Client: A glutamine on one of the target's helices stands out at this site, with the nanobody's CDR2 gathered around it. The target is a SUI1 domain-containing protein from a eukaryote.

Target sequence: MLLRFICLCALIDAFADAKDDSSIGGGKVHVRVQQRNGRKCLTTVQGLADDLDVKRILKAFKKNFSCNGAIVKDDELGEIIQLSGDQRTNIREFLLDQEICMDAQVVLHGF

Starting nanobody: QVQLVESGGGLVQPGRSLRLSCAASGYPYKILYMAWYRQAPGKQRELVASIIGKNITEYADSVKGRFTISRDNGKNTVYLQMNSLKPEDTAVYYCNVANNSYWGQGTQVTVSS

Modelled complex:
Amino acid sequence: MLLRFICLCALIDAFADAKDDSSIGGGKVHVRVQQRNGRKCLTTVQGLADDLDVKRILKAFKKNFSCNGAIVKDDELGEIIQLSGDQRTNIREFLLDQEICMDAQVVLHGF
Amino acid sequence: QVQLVESGGGLVQPGRSLRLSCAASGYPYKILYMAWYRQAPGKQRELVASIIGKNITEYADSVKGRFTISRDNGKNTVYLQMNSLKPEDTAVYYCNVANNSYWGQGTQVTVSS
Repeated sequence: MLLRFICLCALIDAFADAKDDSSIGGGKVHVRVQQRNGRKCLTTVQGLADDLDVKRILKAFKKNFSCNGAIVKDDELGEIIQLSGDQRTNIREFLLDQEICMDAQVVLHGF
Repeated sequence: QVQLVESGGGLVQPGRSLRLSCAASGYPYKILYMAWYRQAPGKQRELVASIIGKNITEYADSVKGRFTISRDNGKNTVYLQMNSLKPEDTAVYYCNVANNSYWGQGTQVTVSS
């Protein structure tokens, strides 16, 4: 059951979100959860505005969510924040509370 | 064109306060990263304070507890409240927005008896 839901959600979300990338501050922020080993997972944050210091945001996430994290550089997508655990709800609430994103900009993916 | 208008600098005695402001115009979106840097004669430009979003802030160790960065919600204006000023705070203070993309021309702050 879990494997079917993960595959369906990932396929639908990937197709729907591939065309919405924007670098001009009004684009979508994609928050994805990926299962690693059994119950462990990672959350990635992609598409934060280009004028942000992602290192400062990662620091704030780690402090506020009490989790580990790192920045991964991708040739096409730029800097991506990785966090341990399922941080989707925490990230959404944080970005909205800080007024970094509007509700419509945050897209949650996974499971 | 993006324009940065800095104000609030001047000559003050040690222990006094100044408030710097920087208004950004001509940028079509909300600016999420805003910062103050300073450069003293003969020294490298250094970060004083930065703000991301509403209140994700960072300060240089030398100004923690004395300086406060803030911004006007919904406007592209950043402020630096500088309390308990010391002679070593003497520098040209520069506004920076959009993570090193745009810089003001600077405003002089001089702390001297």

How do they meet?

Consultant: Every structure and outcome here is computed, with nothing measured in a lab. Numbering runs sequentially along each chain, without an antibody scheme. That glutamine is the target's Q98, hydrogen-bonded to the binder's K54 and N55, while the binder's I56 rests against it and the target's F94. CDR1 and CDR3 meet the target's loop from D51 to D53. Each variant is compared with the template, the best design so far.

Client: Explain what I52Y does to binding.

Consultant: It is predicted to impair binding. In CDR2, I52 sits against the target's D53, R56 and I57. With tyrosine, no reliable complex emerges, perhaps because the ring is too large for a space that suits a compact, branched side chain.

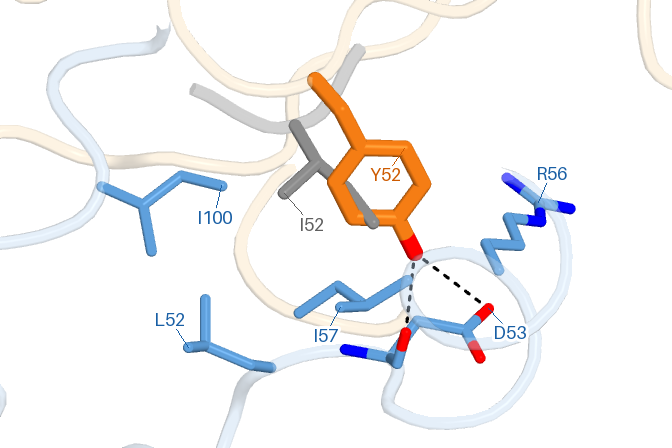
I52Y beside the target's D53, R56 and I57, with the old side chain gray, the new one orange and target residues blue. These views use one predicted model apiece and draw its polar contacts as dashes; some don't hold up in repeat predictions, and the text doesn't count them.

Client: Is binding diminished in the Y29I/L32F variant?

Consultant: Yes, by the prediction. Both positions are in CDR1, where Y29 has no lasting contact and L32 lies against the target's L52 and I100. The variant finds no dependable placement. Crowding by phenylalanine is plausible, but this pair cannot separate the mutations.

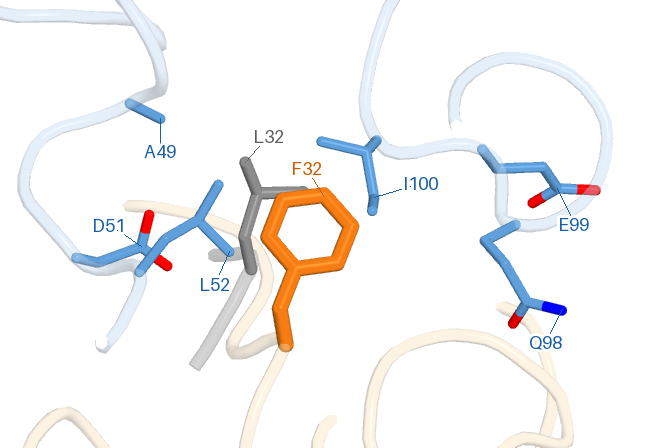
L32F near the target's L52 and I100.

Client: Evaluate Y29S: better binder, worse binder, or equivalent?

Consultant: About equivalent, as modelled. Neither tyrosine nor serine holds a steady contact, so the ring seems dispensable here. The binder's Y27 gains a hydrogen bond to the target's D51, while its N99 loses one to the target's L52 backbone. The template stays.

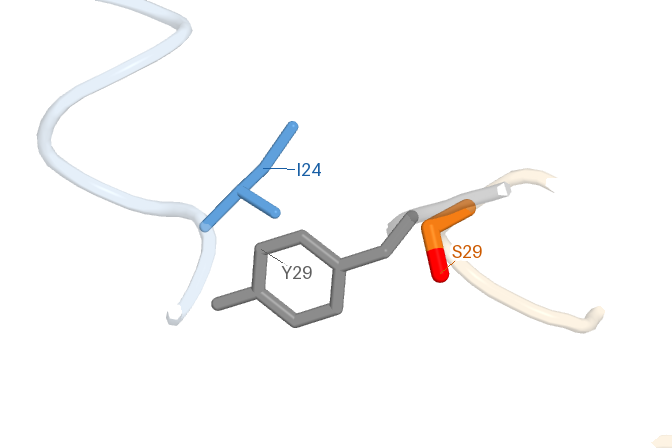
Y29S near the target's I24.

Client: What does N99D do?

Consultant: It is expected to weaken binding. N99, in CDR3, touches the target's D51 and hydrogen-bonds to the backbone of L52. Aspartate leaves the docking uncertain. It has a similar shape, but loses the amide's hydrogen-bond donor and brings negative charge beside the target's D51 and D53; either could hurt.

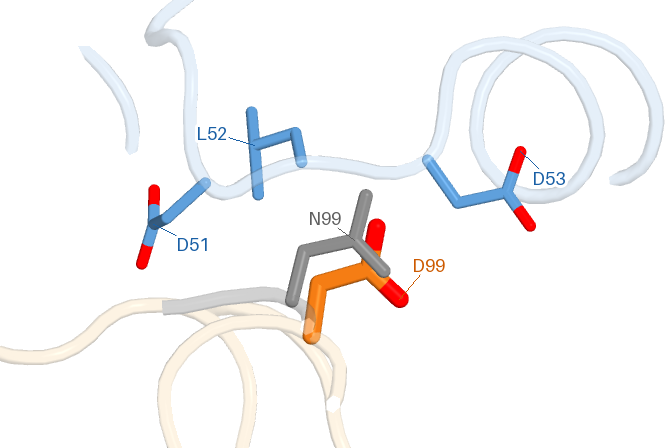
N99D beside the target's D51, L52 and D53.

Client: Does Y29L diminish binding?

Consultant: No, predicted binding is essentially undiminished. Leucine, like tyrosine, forms no persistent contact, so its greasy surface apparently has nothing to settle on. The template keeps Y29.

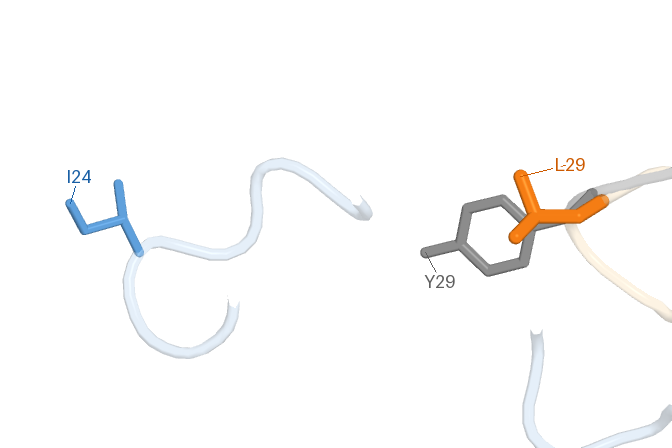
Y29L near the target's I24.

Client: How does K30F compare?

Consultant: It is a worse binder in the prediction. K30, in CDR1, forms a salt bridge with the target's E99. Phenylalanine cannot pair with a carboxylate, and no convincing complex forms, which suggests that the charge pair matters.

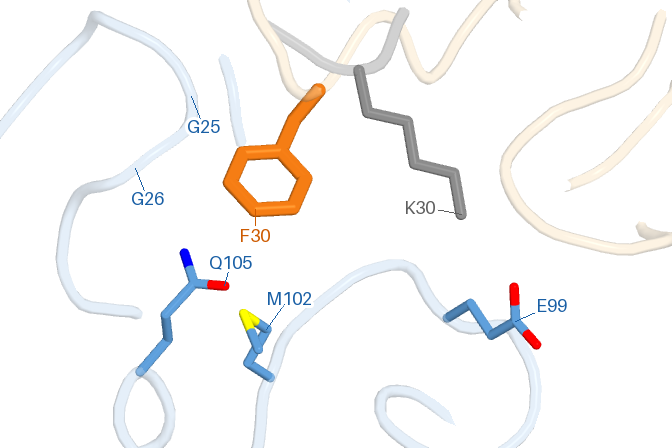
K30F near the target's E99, with the variant overlaid on the earlier design's pose.

Client: Explain the effect of Y29W.

Consultant: It leaves computed binding about unchanged. Even this larger ring gains no steady hold on the target. The binder's I52 picks up contact with the target's I100, without evident benefit, and the mutation is not kept.

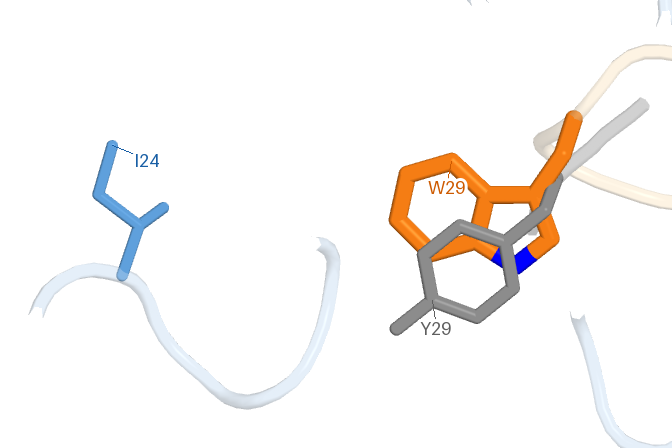
Y29W near the target's I24.

Client: Is binding reduced with K54G?

Consultant: Yes, it is predicted to fall. K54 lies against the target's Q98 and hydrogen-bonds to it through the backbone. Glycine keeps those backbone atoms, yet the binding mode becomes uncertain. Lost side-chain packing or a floppier CDR2 could explain that.

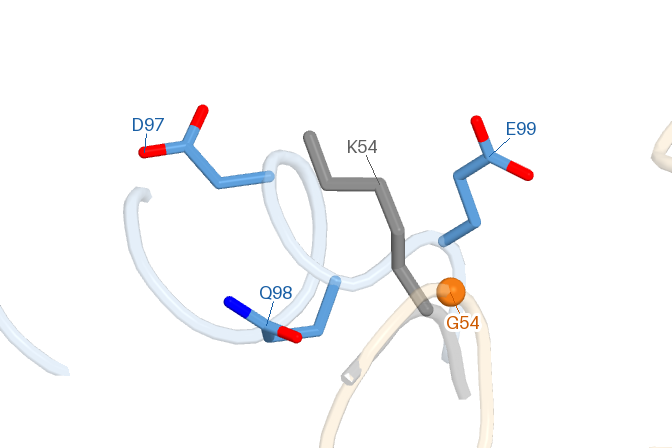
K54G beside the target's D97, Q98 and E99.

Client: Is Y33I better, worse or equivalent?

Consultant: Worse, as computed. The CDR1 ring of Y33 rests on the target's D53, and isoleucine yields no trustworthy complex. A shorter, wholly nonpolar side chain is probably a poor partner for that aspartate.

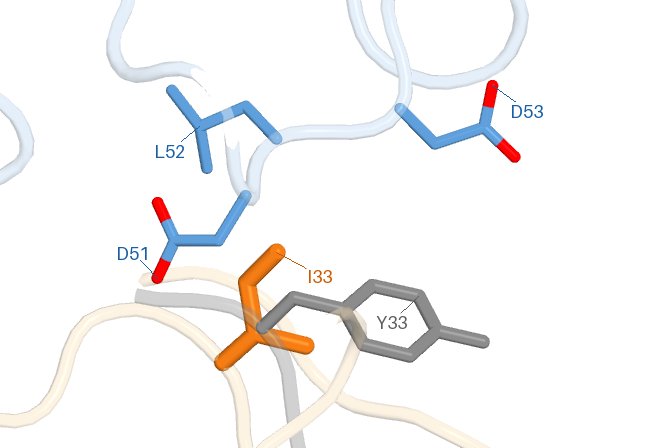
Y33I beside the target's D51, L52 and D53.

Client: What does I31Q do to binding?

Consultant: It impairs predicted binding. I31 has no steady target contact, yet glutamine leaves the nanobody without a clear placement. The contacts don't explain this; isoleucine may support the shape of CDR1.

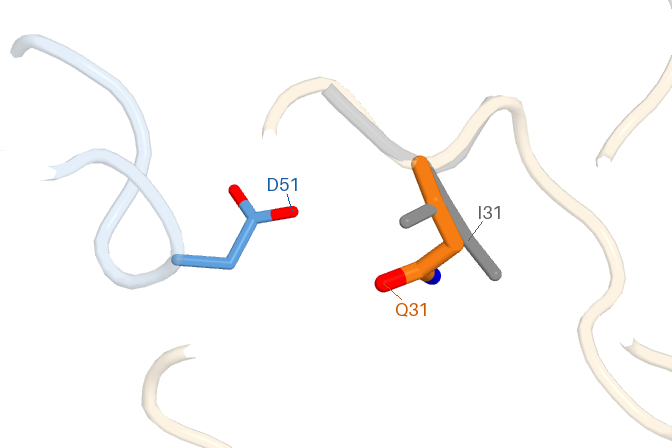
I31Q near the target's D51, with the variant overlaid on the earlier design's pose.

Client: Is binding diminished in Y29D/L32Q?

Consultant: Yes, in the model, and no reliable complex appears. Glutamine puts a polar amide where leucine meets the target's L52 and I100. Aspartate replaces a tyrosine with no steady contact, but adds negative charge near an acidic site. Either mutation could be responsible.

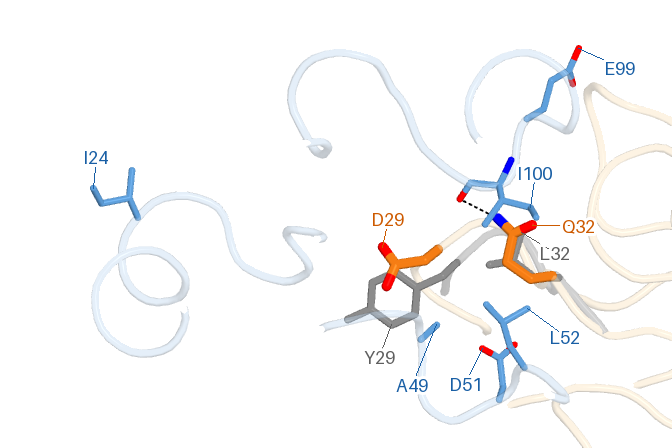
L32Q and Y29D, with the target's I24, L52 and I100.

Client: Evaluate L32Y/I52H.

Consultant: A worse binder is predicted. Rings replace both L32, against the target's L52 and I100, and I52, against its D53, R56 and I57. The docking becomes doubtful. Both spaces may suit rings poorly, though the blame cannot be divided.

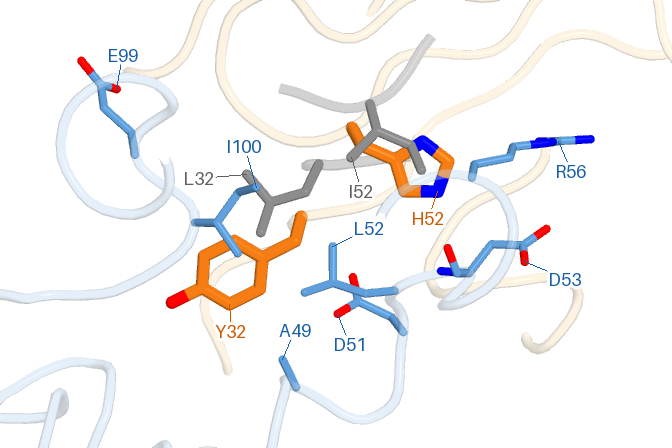
L32Y and I52H near the target's L52, D53, R56 and I100.

Client: Explain what N99Y does.

Consultant: It enhances predicted binding and becomes the template. Asparagine's hydrogen bond to the target's L52 gives way to a backbone-to-backbone bond with D51, and tyrosine lies against L52 and D53. An uncharged ring plausibly covers more of this loop without the repulsion aspartate would bring. Elsewhere, the binder's I52 reaches the target's I100, its I56 and T57 engage the target's R56, and its A98 leaves the target's D51.

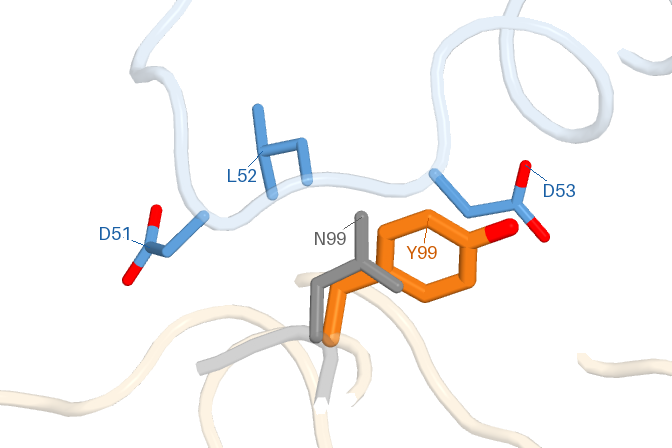
N99Y beside the target's D51, L52 and D53.

Client: Does adding G53F diminish binding?

Consultant: Yes, the predicted loss is large. G53, in CDR2, only grazes the target's Q98 and I100, and phenylalanine gives no credible complex. Glycine probably allows a close approach or a backbone turn that a bulky residue prevents.

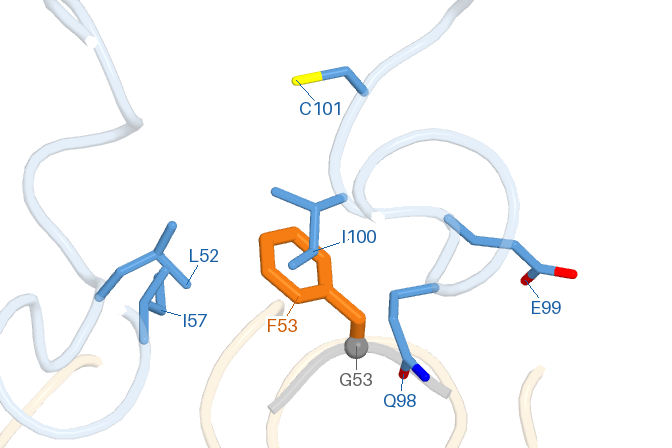
G53F near the target's Q98 and I100, with the variant overlaid on the earlier design's pose.

Client: Where does E58A stand: better, worse or equivalent?

Consultant: Far worse, by the prediction. In this template, E58 of CDR2 lies against the target's R56 and forms a salt bridge with it. Alanine removes both reach and charge, and the placement becomes unreliable. This basic patch appears to want an acidic partner.

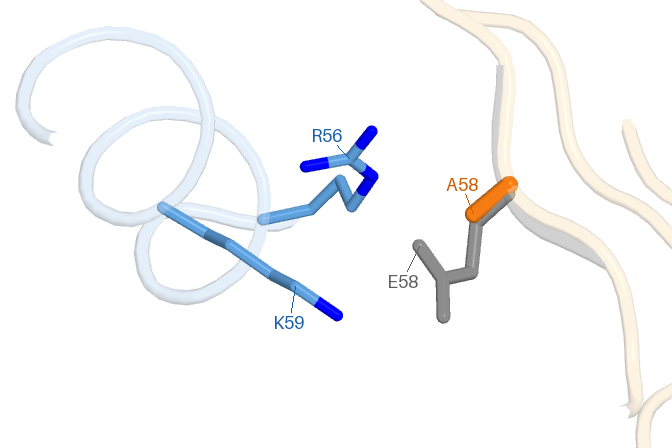
E58A near the target's R56 and K59, with the variant overlaid on the earlier design's pose.

Client: What does L32F do without a mutation at position 29?

Consultant: It sharply impairs modelled binding. Leucine's fit against the target's L52 and I100 gives way to an unresolved binding mode. This isolates phenylalanine as harmful, at least alongside N99Y. Being hydrophobic is evidently not enough, and the rigid ring may crowd the space.

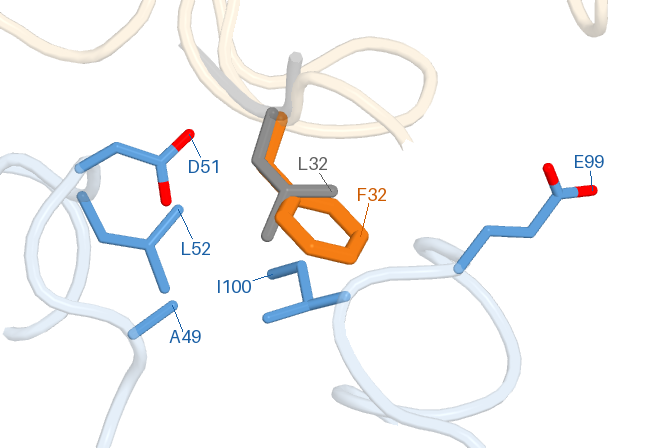
L32F beside the target's L52 and I100.

Client: Is binding diminished with L32K?

Consultant: No, it is predicted to improve, and the template now carries L32K/N99Y. Lysine keeps leucine's contacts with the target's L52 and I100 and adds a hydrogen bond to the I100 backbone. Its flexible carbon chain seems to supply the packing while its amine reaches a polar partner. The binder's Y27, Y29 and K54 gain contacts with the target's D51, G25 and E99 respectively, while the binder's I56 and T57 let go of the target's R56.

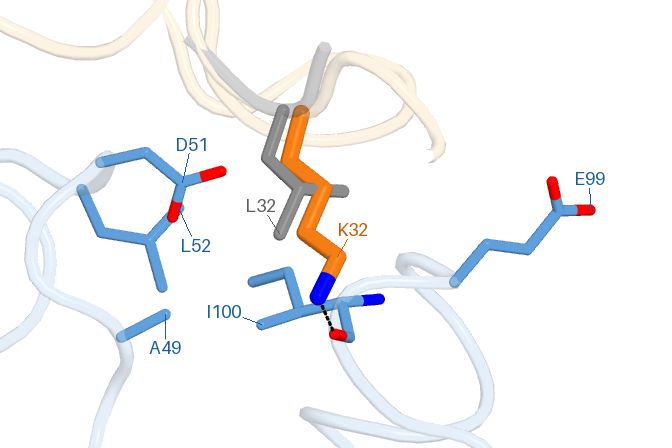
L32K beside the target's L52, E99 and I100.

Client: Evaluate K32E.

Consultant: It is expected to be a far worse binder, with no dependable docking. Lysine packs against the target's L52 and I100 and bonds to the I100 backbone. Glutamate cannot donate that hydrogen bond, and the target's nearby D51 and E99 probably repel it.

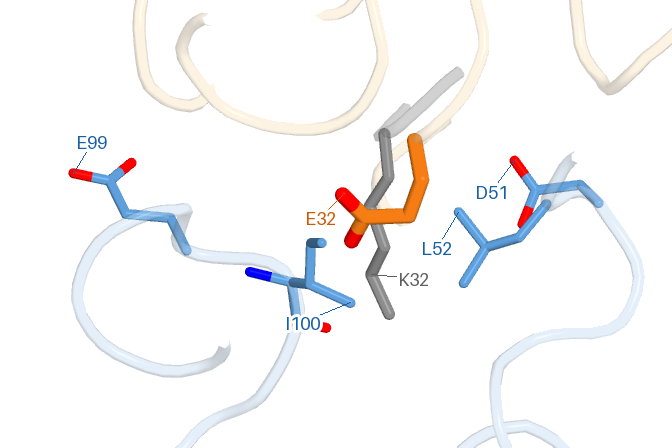
K32E among the target's D51, L52, E99 and I100.

Client: Explain what K54R/E58D does to binding.

Consultant: It enhances computed binding, and both mutations are kept. Arginine preserves the backbone bonds to the target's Q98 and the packing on Q98 and E99. It gives up lysine's salt bridge with E99 but hydrogen-bonds to the target's D97 backbone. In this template E58 touches the target's R56 and K59 but forms a salt bridge only with K59; the shorter aspartate bridges both. Meanwhile, the binder's Y29 shifts from the target's G25 to S23 and I24, and its Y27 loses the bond to the target's D51. Neither mutation can be credited alone.

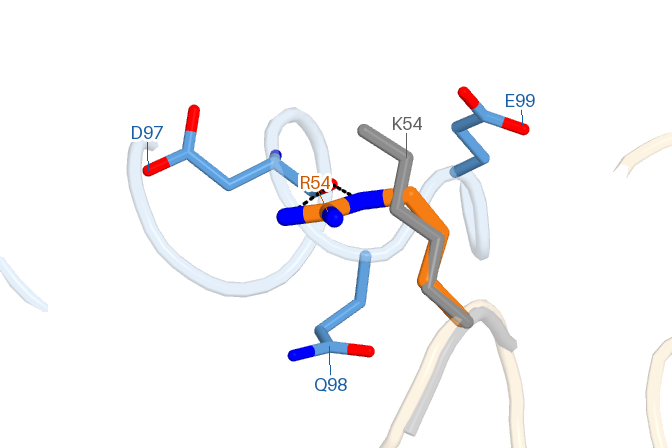
K54R beside the target's D97, Q98 and E99.

Client: Which design comes out best overall?

Consultant: The L32K/K54R/E58D/N99Y variant. It is predicted to bind far better than the starting nanobody, with a confidently modelled interface.

Final sequence: QVQLVESGGGLVQPGRSLRLSCAASGYPYKIKYMAWYRQAPGKQRELVASIIGRNITDYADSVKGRFTISRDNGKNTVYLQMNSLKPEDTAVYYCNVAYNSYWGQGTQVTVSS

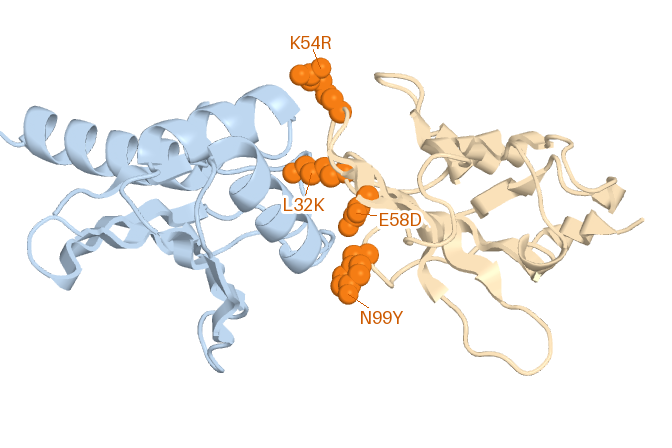
The whole final complex, with the target pale blue, the binder pale orange and the side chains that differ from the start as orange spheres.

Client: What does this target want from a binder?

Consultant: The predictions favor a CDR2 fitted closely around the target's Q98. That means glycine at binder position 53, a long basic side chain at 54, and the retained N55 and I56 for hydrogen bonding and packing. They favor compact isoleucine at 52, against the target's R56, I57 and I100, and an acid at 58, facing its R56 and K59.

In CDR1, they favor lysine at 30 for the target's E99, and lysine at 32 to lie along its L52 and I100 and bond to the backbone. Tyrosines at binder positions 33 and 99 cover the target's loop from D51 to D53. Position 29 tolerates varied uncharged side chains in the starting design, though its tyrosine contacts the target's S22, S23 and I24 in the final one.

The predictions argue against rings at binder positions 30, 32, 52 and 53, acids at 32 and 99, and stripping the side chain from 54 or 58. They also favor keeping I31, even though it makes no steady contact.